# Nanobody variants against an ArsR-family regulator

Target, an ArsR-family DNA-binding transcriptional regulator from Bacteroidota: MKARRDVYQAIADPTRRAIINMIASQPHNVNTIAANFDVTRQAISLHIQILADCGLINVKQQGRDRICEARLDQLGEISAWVDQYRQHWESKLDSLEKYVEQLKNERNGKQSK

Starting nanobody (VHH): EVQLVESGGGLVQPGGSLRLSCAASGFTISGNTDIGWVRRAPGKGEELVAYLAAIFEETDYADSVKGRFTISADISKNTAYLQMNSLRVEDTAVYYCAKIEDYDGYYFDHWGQGTLVTVSS

This is the structural model for those sequences.
Amino acid sequence: MKARRDVYQAIADPTRRAIINMIASQPHNVNTIAANFDVTRQAISLHIQILADCGLINVKQQGRDRICEARLDQLGEISAWVDQYRQHWESKLDSLEKYVEQLKNERNGKQSK
Amino acid sequence: EVQLVESGGGLVQPGGSLRLSCAASGFTISGNTDIGWVRRAPGKGEELVAYLAAIFEETDYADSVKGRFTISADISKNTAYLQMNSLRVEDTAVYYCAKIEDYDGYYFDHWGQGTLVTVSS
């Protein structure tokens, strides 16, 4: 299948993020998901398709119910992307901390007697 | 490659019926694959005439075709259908099926050549 598989695009929509948050704690059937959002059922159907196509959720038939459960494997890709920038800022904070400590040591050395 | 191939068009008299087929390749029509049928009449823009909200097994239609057209899908044949009954001259158009991928306004990343339906006496 050559449909869109971009997990960043999938979570760009606030409704799709809220759907993920809802089912991350426990699986829910699609009718329960639709009842929790003030959008059309067509919109929910498309949101679920987009999330399923990128692998962020799995839809299972359980009797007559369609159950959505979170599959967060590709969310790790986003987390890794964010983490590289967090590590970058932590490195800059570490360098600043080291510089501040250097300034303290120079002041202490000059203030002595 | 994702492909949708429409077939089943032709010349039909007013009041007649046609069944359009949309064979999918490069992806699977599943129980959560939304499909739409769009038509383009001469000198007109695109009109979404039928929509399948697959996860809910719900269909919706343009007012101009409601009660006359029926969208369906056969997962085992990887094919979607549009049953068109009580055809009118104004239904004359090229009909396209599309995998619905962008609800906010762009349904149509993948189109075939379409299939021409001509309704005339």

The site centred on the target helix from Arg41 to Asp53, flanked by helical Val30 and Ala34 and by strands bearing Val59 and Arg66. Numbering is sequential along each chain, without an antibody scheme.

All structures and binding outcomes here were computed, not measured. Mutations refer to the binder, and each variant was made from the best design so far, called the parent.

## 1. I55V and D104S

Ile55 in CDR2 lay against target Val30, Ser45, Ile48, Val59 and Arg66, while Asp104 in CDR3 grazed target Asp13. With both mutations, the binder was predicted to bind much as before, and the parent stayed. Val55 kept target Val30, Ser45 and Ile48, perhaps the contacts that mattered most. Ser104 had no steady partner.

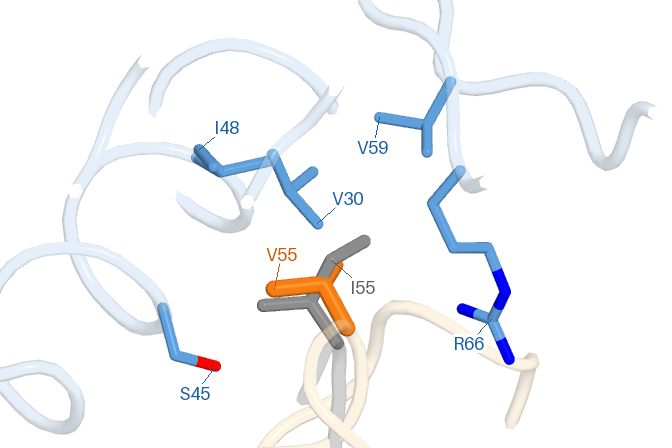
I55V beside target Val30, Ile48 and Arg66, with the old side chain gray, the new one orange and target residues blue. These views use one predicted model apiece and draw its polar contacts as dashes; the text goes by what most predictions agree on, which may be fewer bonds.

## 2. G26Q and F56Q

Gly26 in CDR1 brushed the target's N-terminus, and Phe56 in CDR2 nestled among target Val30, Ala34, Arg41, Ile44 and Ser45. Predicted binding dropped sharply. No reliable pose emerged. Polar glutamine probably suited that largely hydrophobic patch poorly, though this pair could not assign blame.

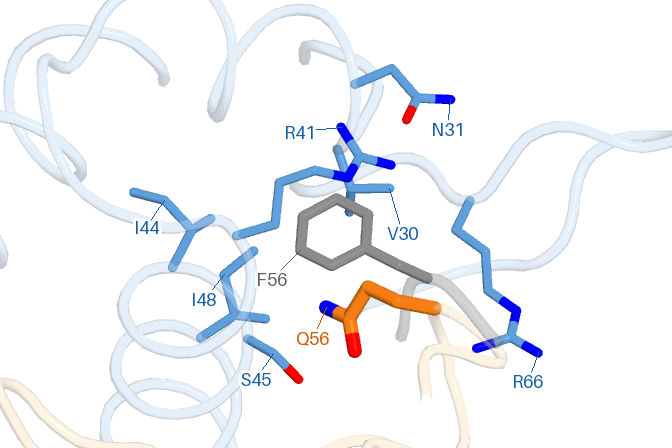
F56Q overlaid on the parent's pose, near target Val30, Arg41 and Ile44.

## 3. D34N and Y103N

Asp34 in CDR1 hydrogen-bonded to target Ser45 and, through its backbone, Gln49. Tyr103 in CDR3 skimmed target Leu46. Together the mutations were a large setback for modelled binding. The complex was too uncertain to show why.

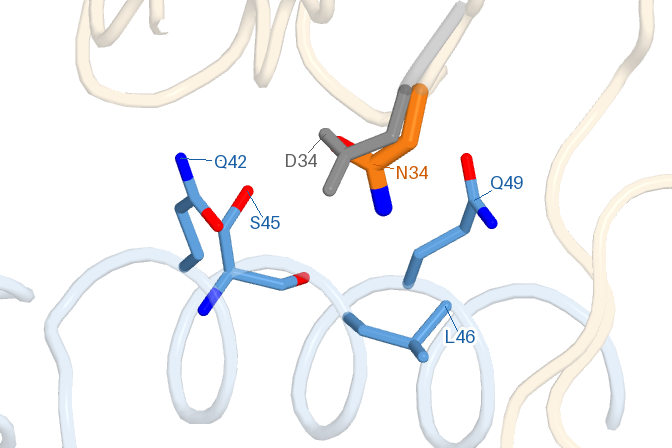
D34N overlaid on the parent's pose, near target Ser45 and Gln49.

## 4. D34N

Binder Asp34, the partner of target Ser45 and Gln49, was changed alone. The computed hold was firmer, and this variant became the parent. Asn34 added hydrogen bonds to target Gln49 and the Ser45 backbone, probably because an amide can donate bonds as well as accept them. That implicated Y103N in variant 3, although the tyrosine's faint contact did not explain it.

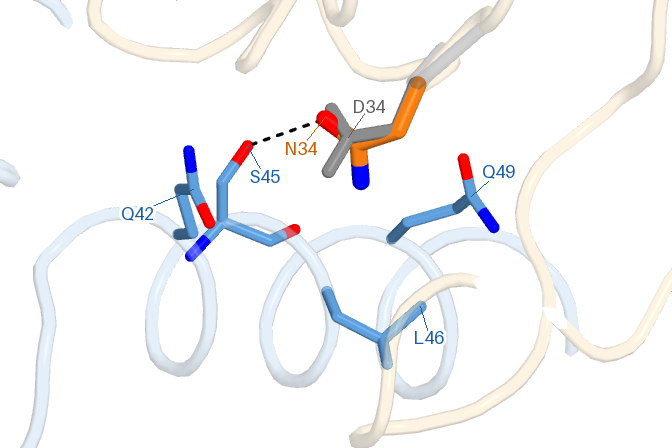
D34N beside target Gln42, Ser45, Leu46 and Gln49.

## 5. G31I and I55V

Gly31 in CDR1 offered only a backbone hydrogen bond to target Arg66, and binder Ile55 touched target Val30, Ser45, Ile48 and Arg66. With both mutations, the binder was expected to bind more avidly and became the parent.

Ile31 kept the bond and covered target Val59, Lys60, Gln61 and Arg66. Val55 lost contact with that arginine, while binder Glu57 now rested against it. Burying strand surface plausibly helped, but neither mutation was tested alone.

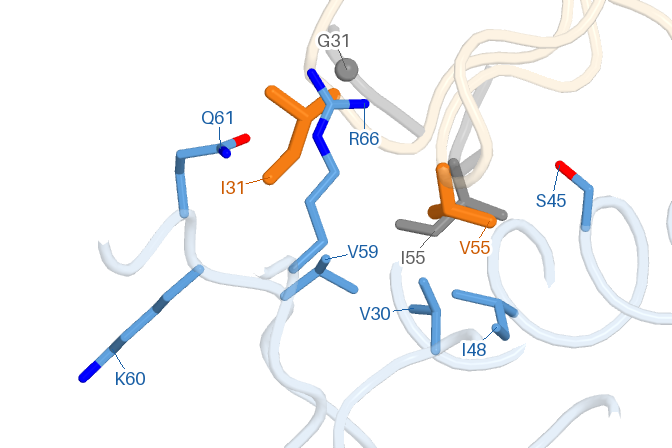
G31I and I55V with target Val30, Ile48, Val59, Lys60 and Arg66.

## 6. Y103W

Binder Tyr103 only grazed target Arg5 in this parent. Given Y103W, predicted binding stayed level, and the mutation was not kept. Trp103 leaned on target Leu46, suggesting room for another aromatic ring but little to gain.

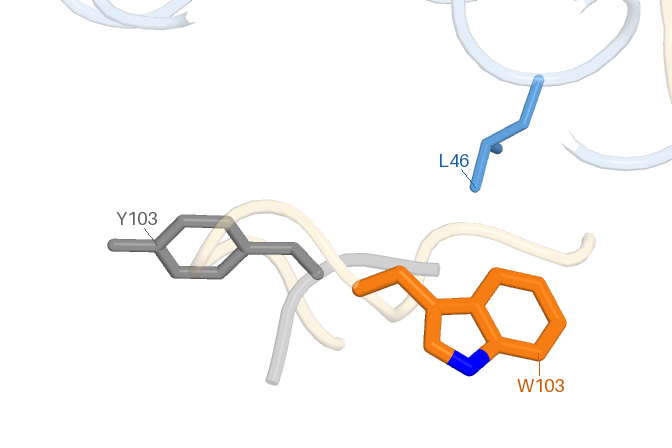
Y103W near target Leu46, with the parent overlaid on the new pose.

## 7. I31G and D102Y

Binder Ile31 covered the target's strands, while Asp102 in CDR3 lightly touched target Arg5 and Leu46. The pair was a major setback for predicted binding. The binder could not be placed reliably. Earlier parents had managed with Gly31, so the bulky tyrosine may have compounded the lost packing.

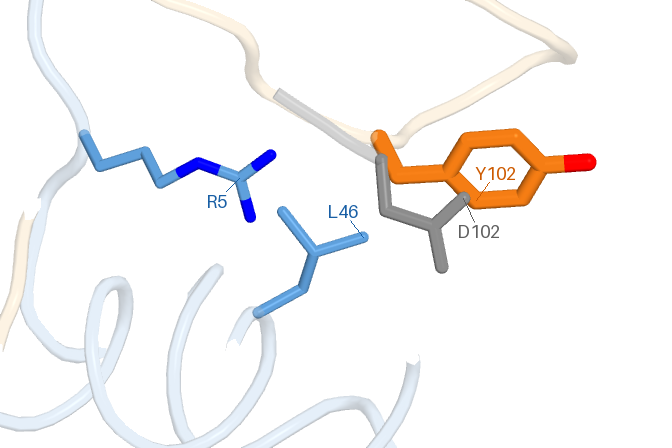
D102Y overlaid on the parent's pose, near target Arg5 and Leu46.

## 8. I31D

Binder Ile31 spanned target Val59, Lys60, Gln61 and Arg66. Against the parent, the I31D variant's modelled hold was looser. Asp31 formed a salt bridge with Arg66 but abandoned the other strand residues. Charge pairing apparently could not replace nonpolar coverage.

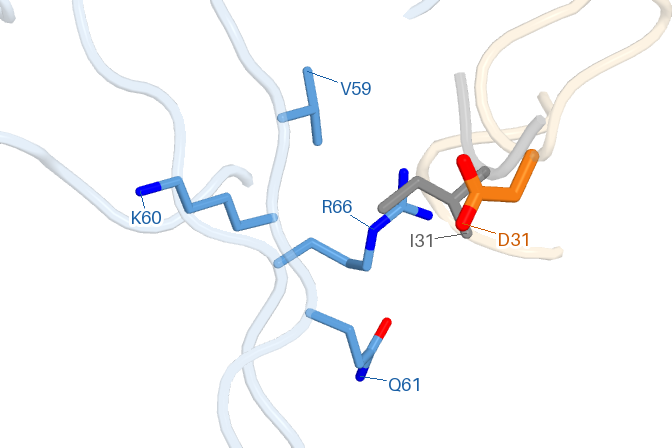
I31D beside target Val59, Lys60, Gln61 and Arg66.

## 9. T33Y and D109F

Thr33 in CDR1 brushed target Gln49, and Asp109 in CDR3 rested on target Met1. With these mutations, the binder was predicted to bind far less avidly. Tyr33 still only brushed Gln49, and Phe109 had no lasting contact. Such small changes did not explain the loss.

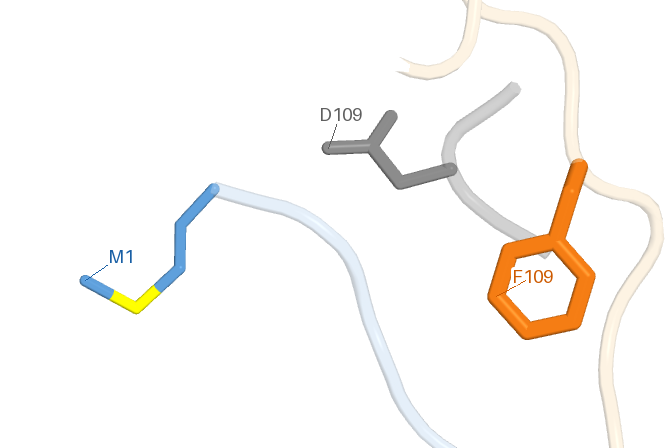
D109F with target Met1.

## 10. V55W and E57R

In CDR2, Val55 sat against target Val30, Ser45 and Ile48, and Glu57 formed a salt bridge with target Arg66. Computed binding fell steeply. No dependable pose remained. Tryptophan may have overfilled the space, the new arginine may have repelled Arg66, or both.

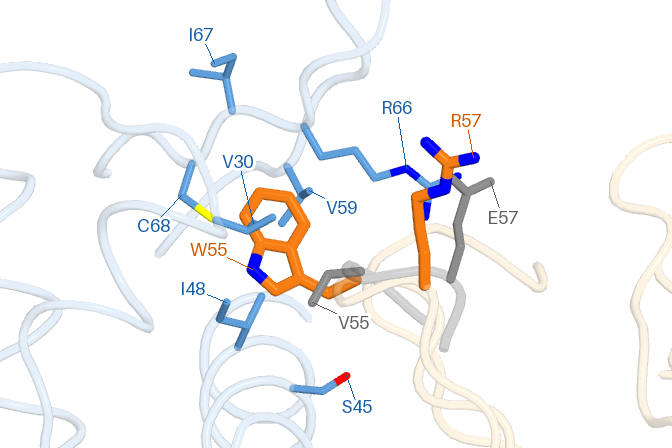
V55W and E57R overlaid on the parent's pose, near target Val30, Ile48 and Arg66.

## 11. I31V and I100W

Binder Ile31 lay across the target's strands, and Ile100 in CDR3 made a backbone hydrogen bond to target Gln49. The mutations were a severe setback for predicted binding. The docking was unresolved. Crowding by tryptophan seemed likelier than harm from trimming one carbon, but neither change was isolated.

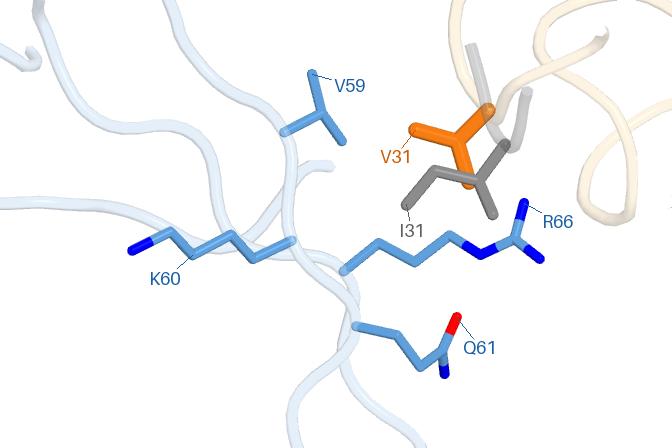
I31V overlaid on the parent's pose, near target Val59 and Arg66.

## 12. D109S

Binder Asp109 touched target Met1. The D109S variant's computed hold was neither firmer nor looser, so the parent stayed. Ser109 let go of Met1, suggesting that this contact was dispensable and that its loss did not account for variant 9.

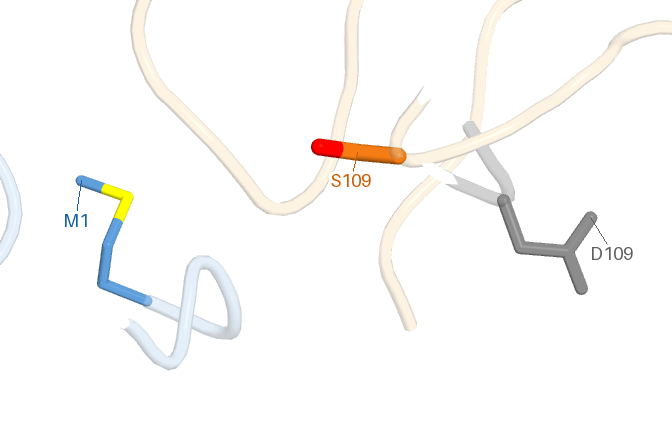
D109S with target Met1.

## 13. N34T and A54P

Binder Asn34 hydrogen-bonded to target Ser45 and Gln49, and the backbone of Ala54 in CDR2 to target Ser45 and Arg66. With both replaced, the binder was expected to bind much less avidly. No trustworthy pose emerged. Threonine lacks asparagine's reach, and proline has no backbone NH and restricts loop shape, so either could have broken these bonds.

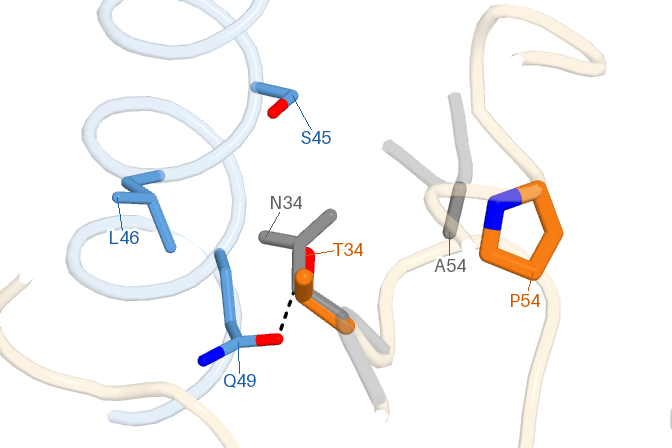
N34T and A54P with target Ser45, Leu46 and Gln49.

## 14. N32W

Asn32 in CDR1 leaned on target Val59. Given N32W, predicted binding plunged. The binder's position became uncertain, possibly because the indole could not fit between the target's helix and strand.

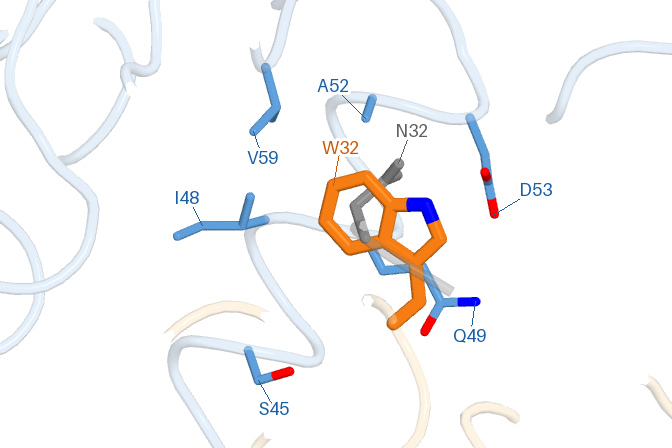
N32W near target Ile48, Ala52 and Val59.

## 15. N32T and D104Y

Binder Asn32 touched target Val59, while binder Asp104 had no stable partner. The pair improved modelled binding and was carried forward.

Thr32 reached target Ala52 as well as Val59, and Tyr104 made no steady contact. Binder Val55 regained target Arg66, whereas binder Ile31 and Ala53 lost target Gln61 and Gln42, respectively. Threonine's methyl group plausibly suited the small nonpolar patch, though an indirect contribution from Tyr104 remained possible.

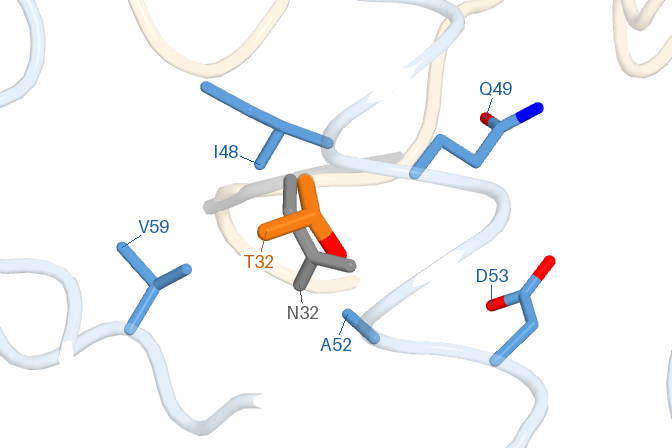
N32T near target Ile48, Ala52 and Val59.

## 16. N34F and D109E

Binder Asn34 bonded to target Ser45 and Gln49 and touched Leu46, while binder Asp109 skimmed target Met1. The variant's predicted hold was far looser.

Phe34 met target Gln42 and Leu46 without the side-chain hydrogen bonds, and Glu109 had no steady partner. Binder Ala54 also lost its bond to target Ser45, although binder Tyr51 gained one to Gln42. Disruption around Ser45 was the likely, unproven cause.

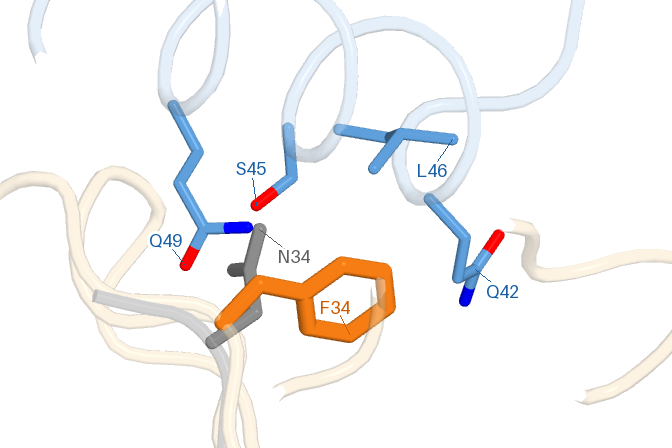
N34F beside target Gln42, Ser45, Leu46 and Gln49.

## 17. F56Q

Binder Phe56 still sat among target Val30, Ala34, Arg41, Ile44 and Ser45. With F56Q alone, the binder was predicted to bind far less avidly. No convincing pose survived. The ring probably served as a hydrophobic anchor, and its loss could also explain variant 2.

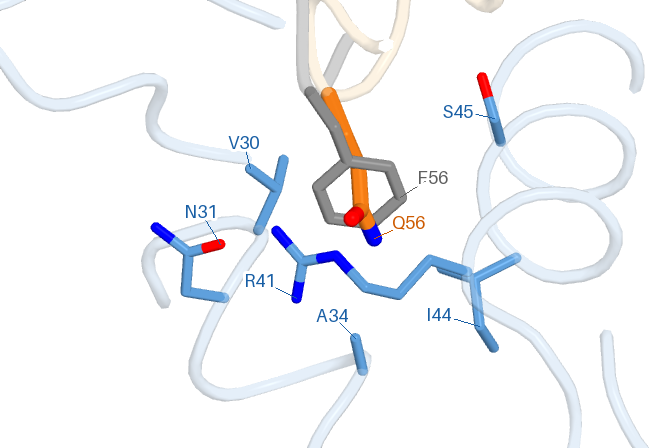
F56Q overlaid on the parent's pose, near target Val30, Ala34, Arg41 and Ile44.

## 18. D102Y and D109S

Binder Asp102 and Asp109 grazed target Leu46 and Met1, respectively. Computed binding dropped. Tyr102 settled against Leu46, and Ser109 had no lasting contact. Because D109S had been neutral in an earlier parent, D102Y was the likelier cause, though its contacts did not show why.

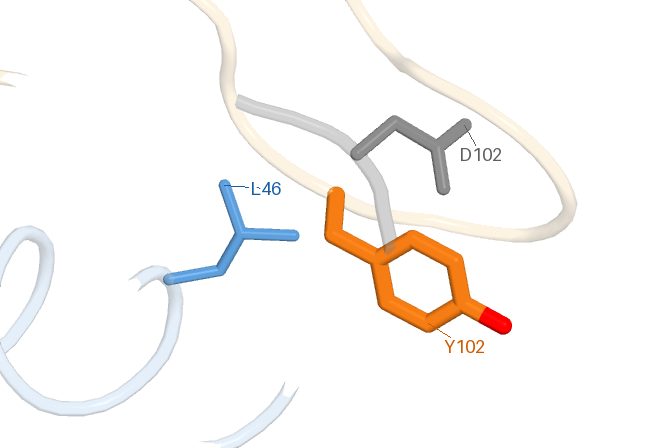
D102Y with target Leu46.

## The best design

Variant 15 ranked highest, carrying G31I, N32T, D34N, I55V and D104Y. Its predicted binding was far better than the starting nanobody's, with moderate confidence in the modelled interface.

Final sequence: EVQLVESGGGLVQPGGSLRLSCAASGFTISITTNIGWVRRAPGKGEELVAYLAAVFEETDYADSVKGRFTISADISKNTAYLQMNSLRVEDTAVYYCAKIEDYYGYYFDHWGQGTLVTVSS

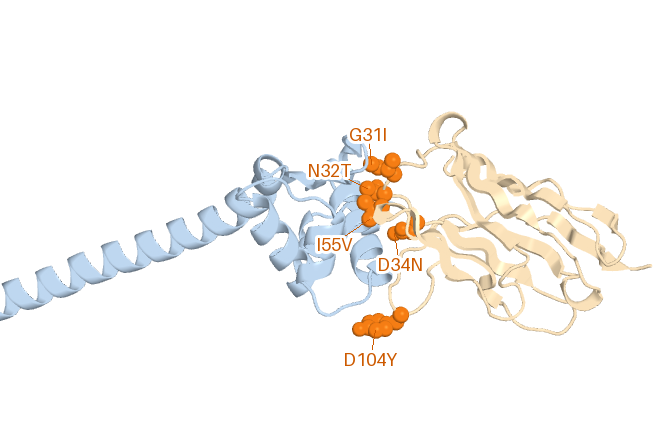
The final complex, with the target pale blue, the binder pale orange and side chains that differ from the start as orange spheres.

## What this target wants

Against the target's helices, the predictions favored a hydrogen-bonding amide at binder position 34, a compact aliphatic residue at 55 and phenylalanine at 56. Toward the strands, they favored hydrophobic isoleucine at 31 and a small side chain such as threonine at 32. An aromatic ring at 103 appeared worth keeping.

Around this core, binder Glu57, Glu58, Lys99 and Glu101 formed modelled salt bridges with target Arg66, Arg41, Asp53 and Arg4, respectively, though none was tested alone.

The predictions disfavored aspartate at binder position 31, tryptophan at 32 and glutamine at 56. Less directly, paired mutations argued against replacing Asn34, placing proline at 54, reversing the charge at 57, or adding large aromatics at 33, 55, 100, 102 or 109.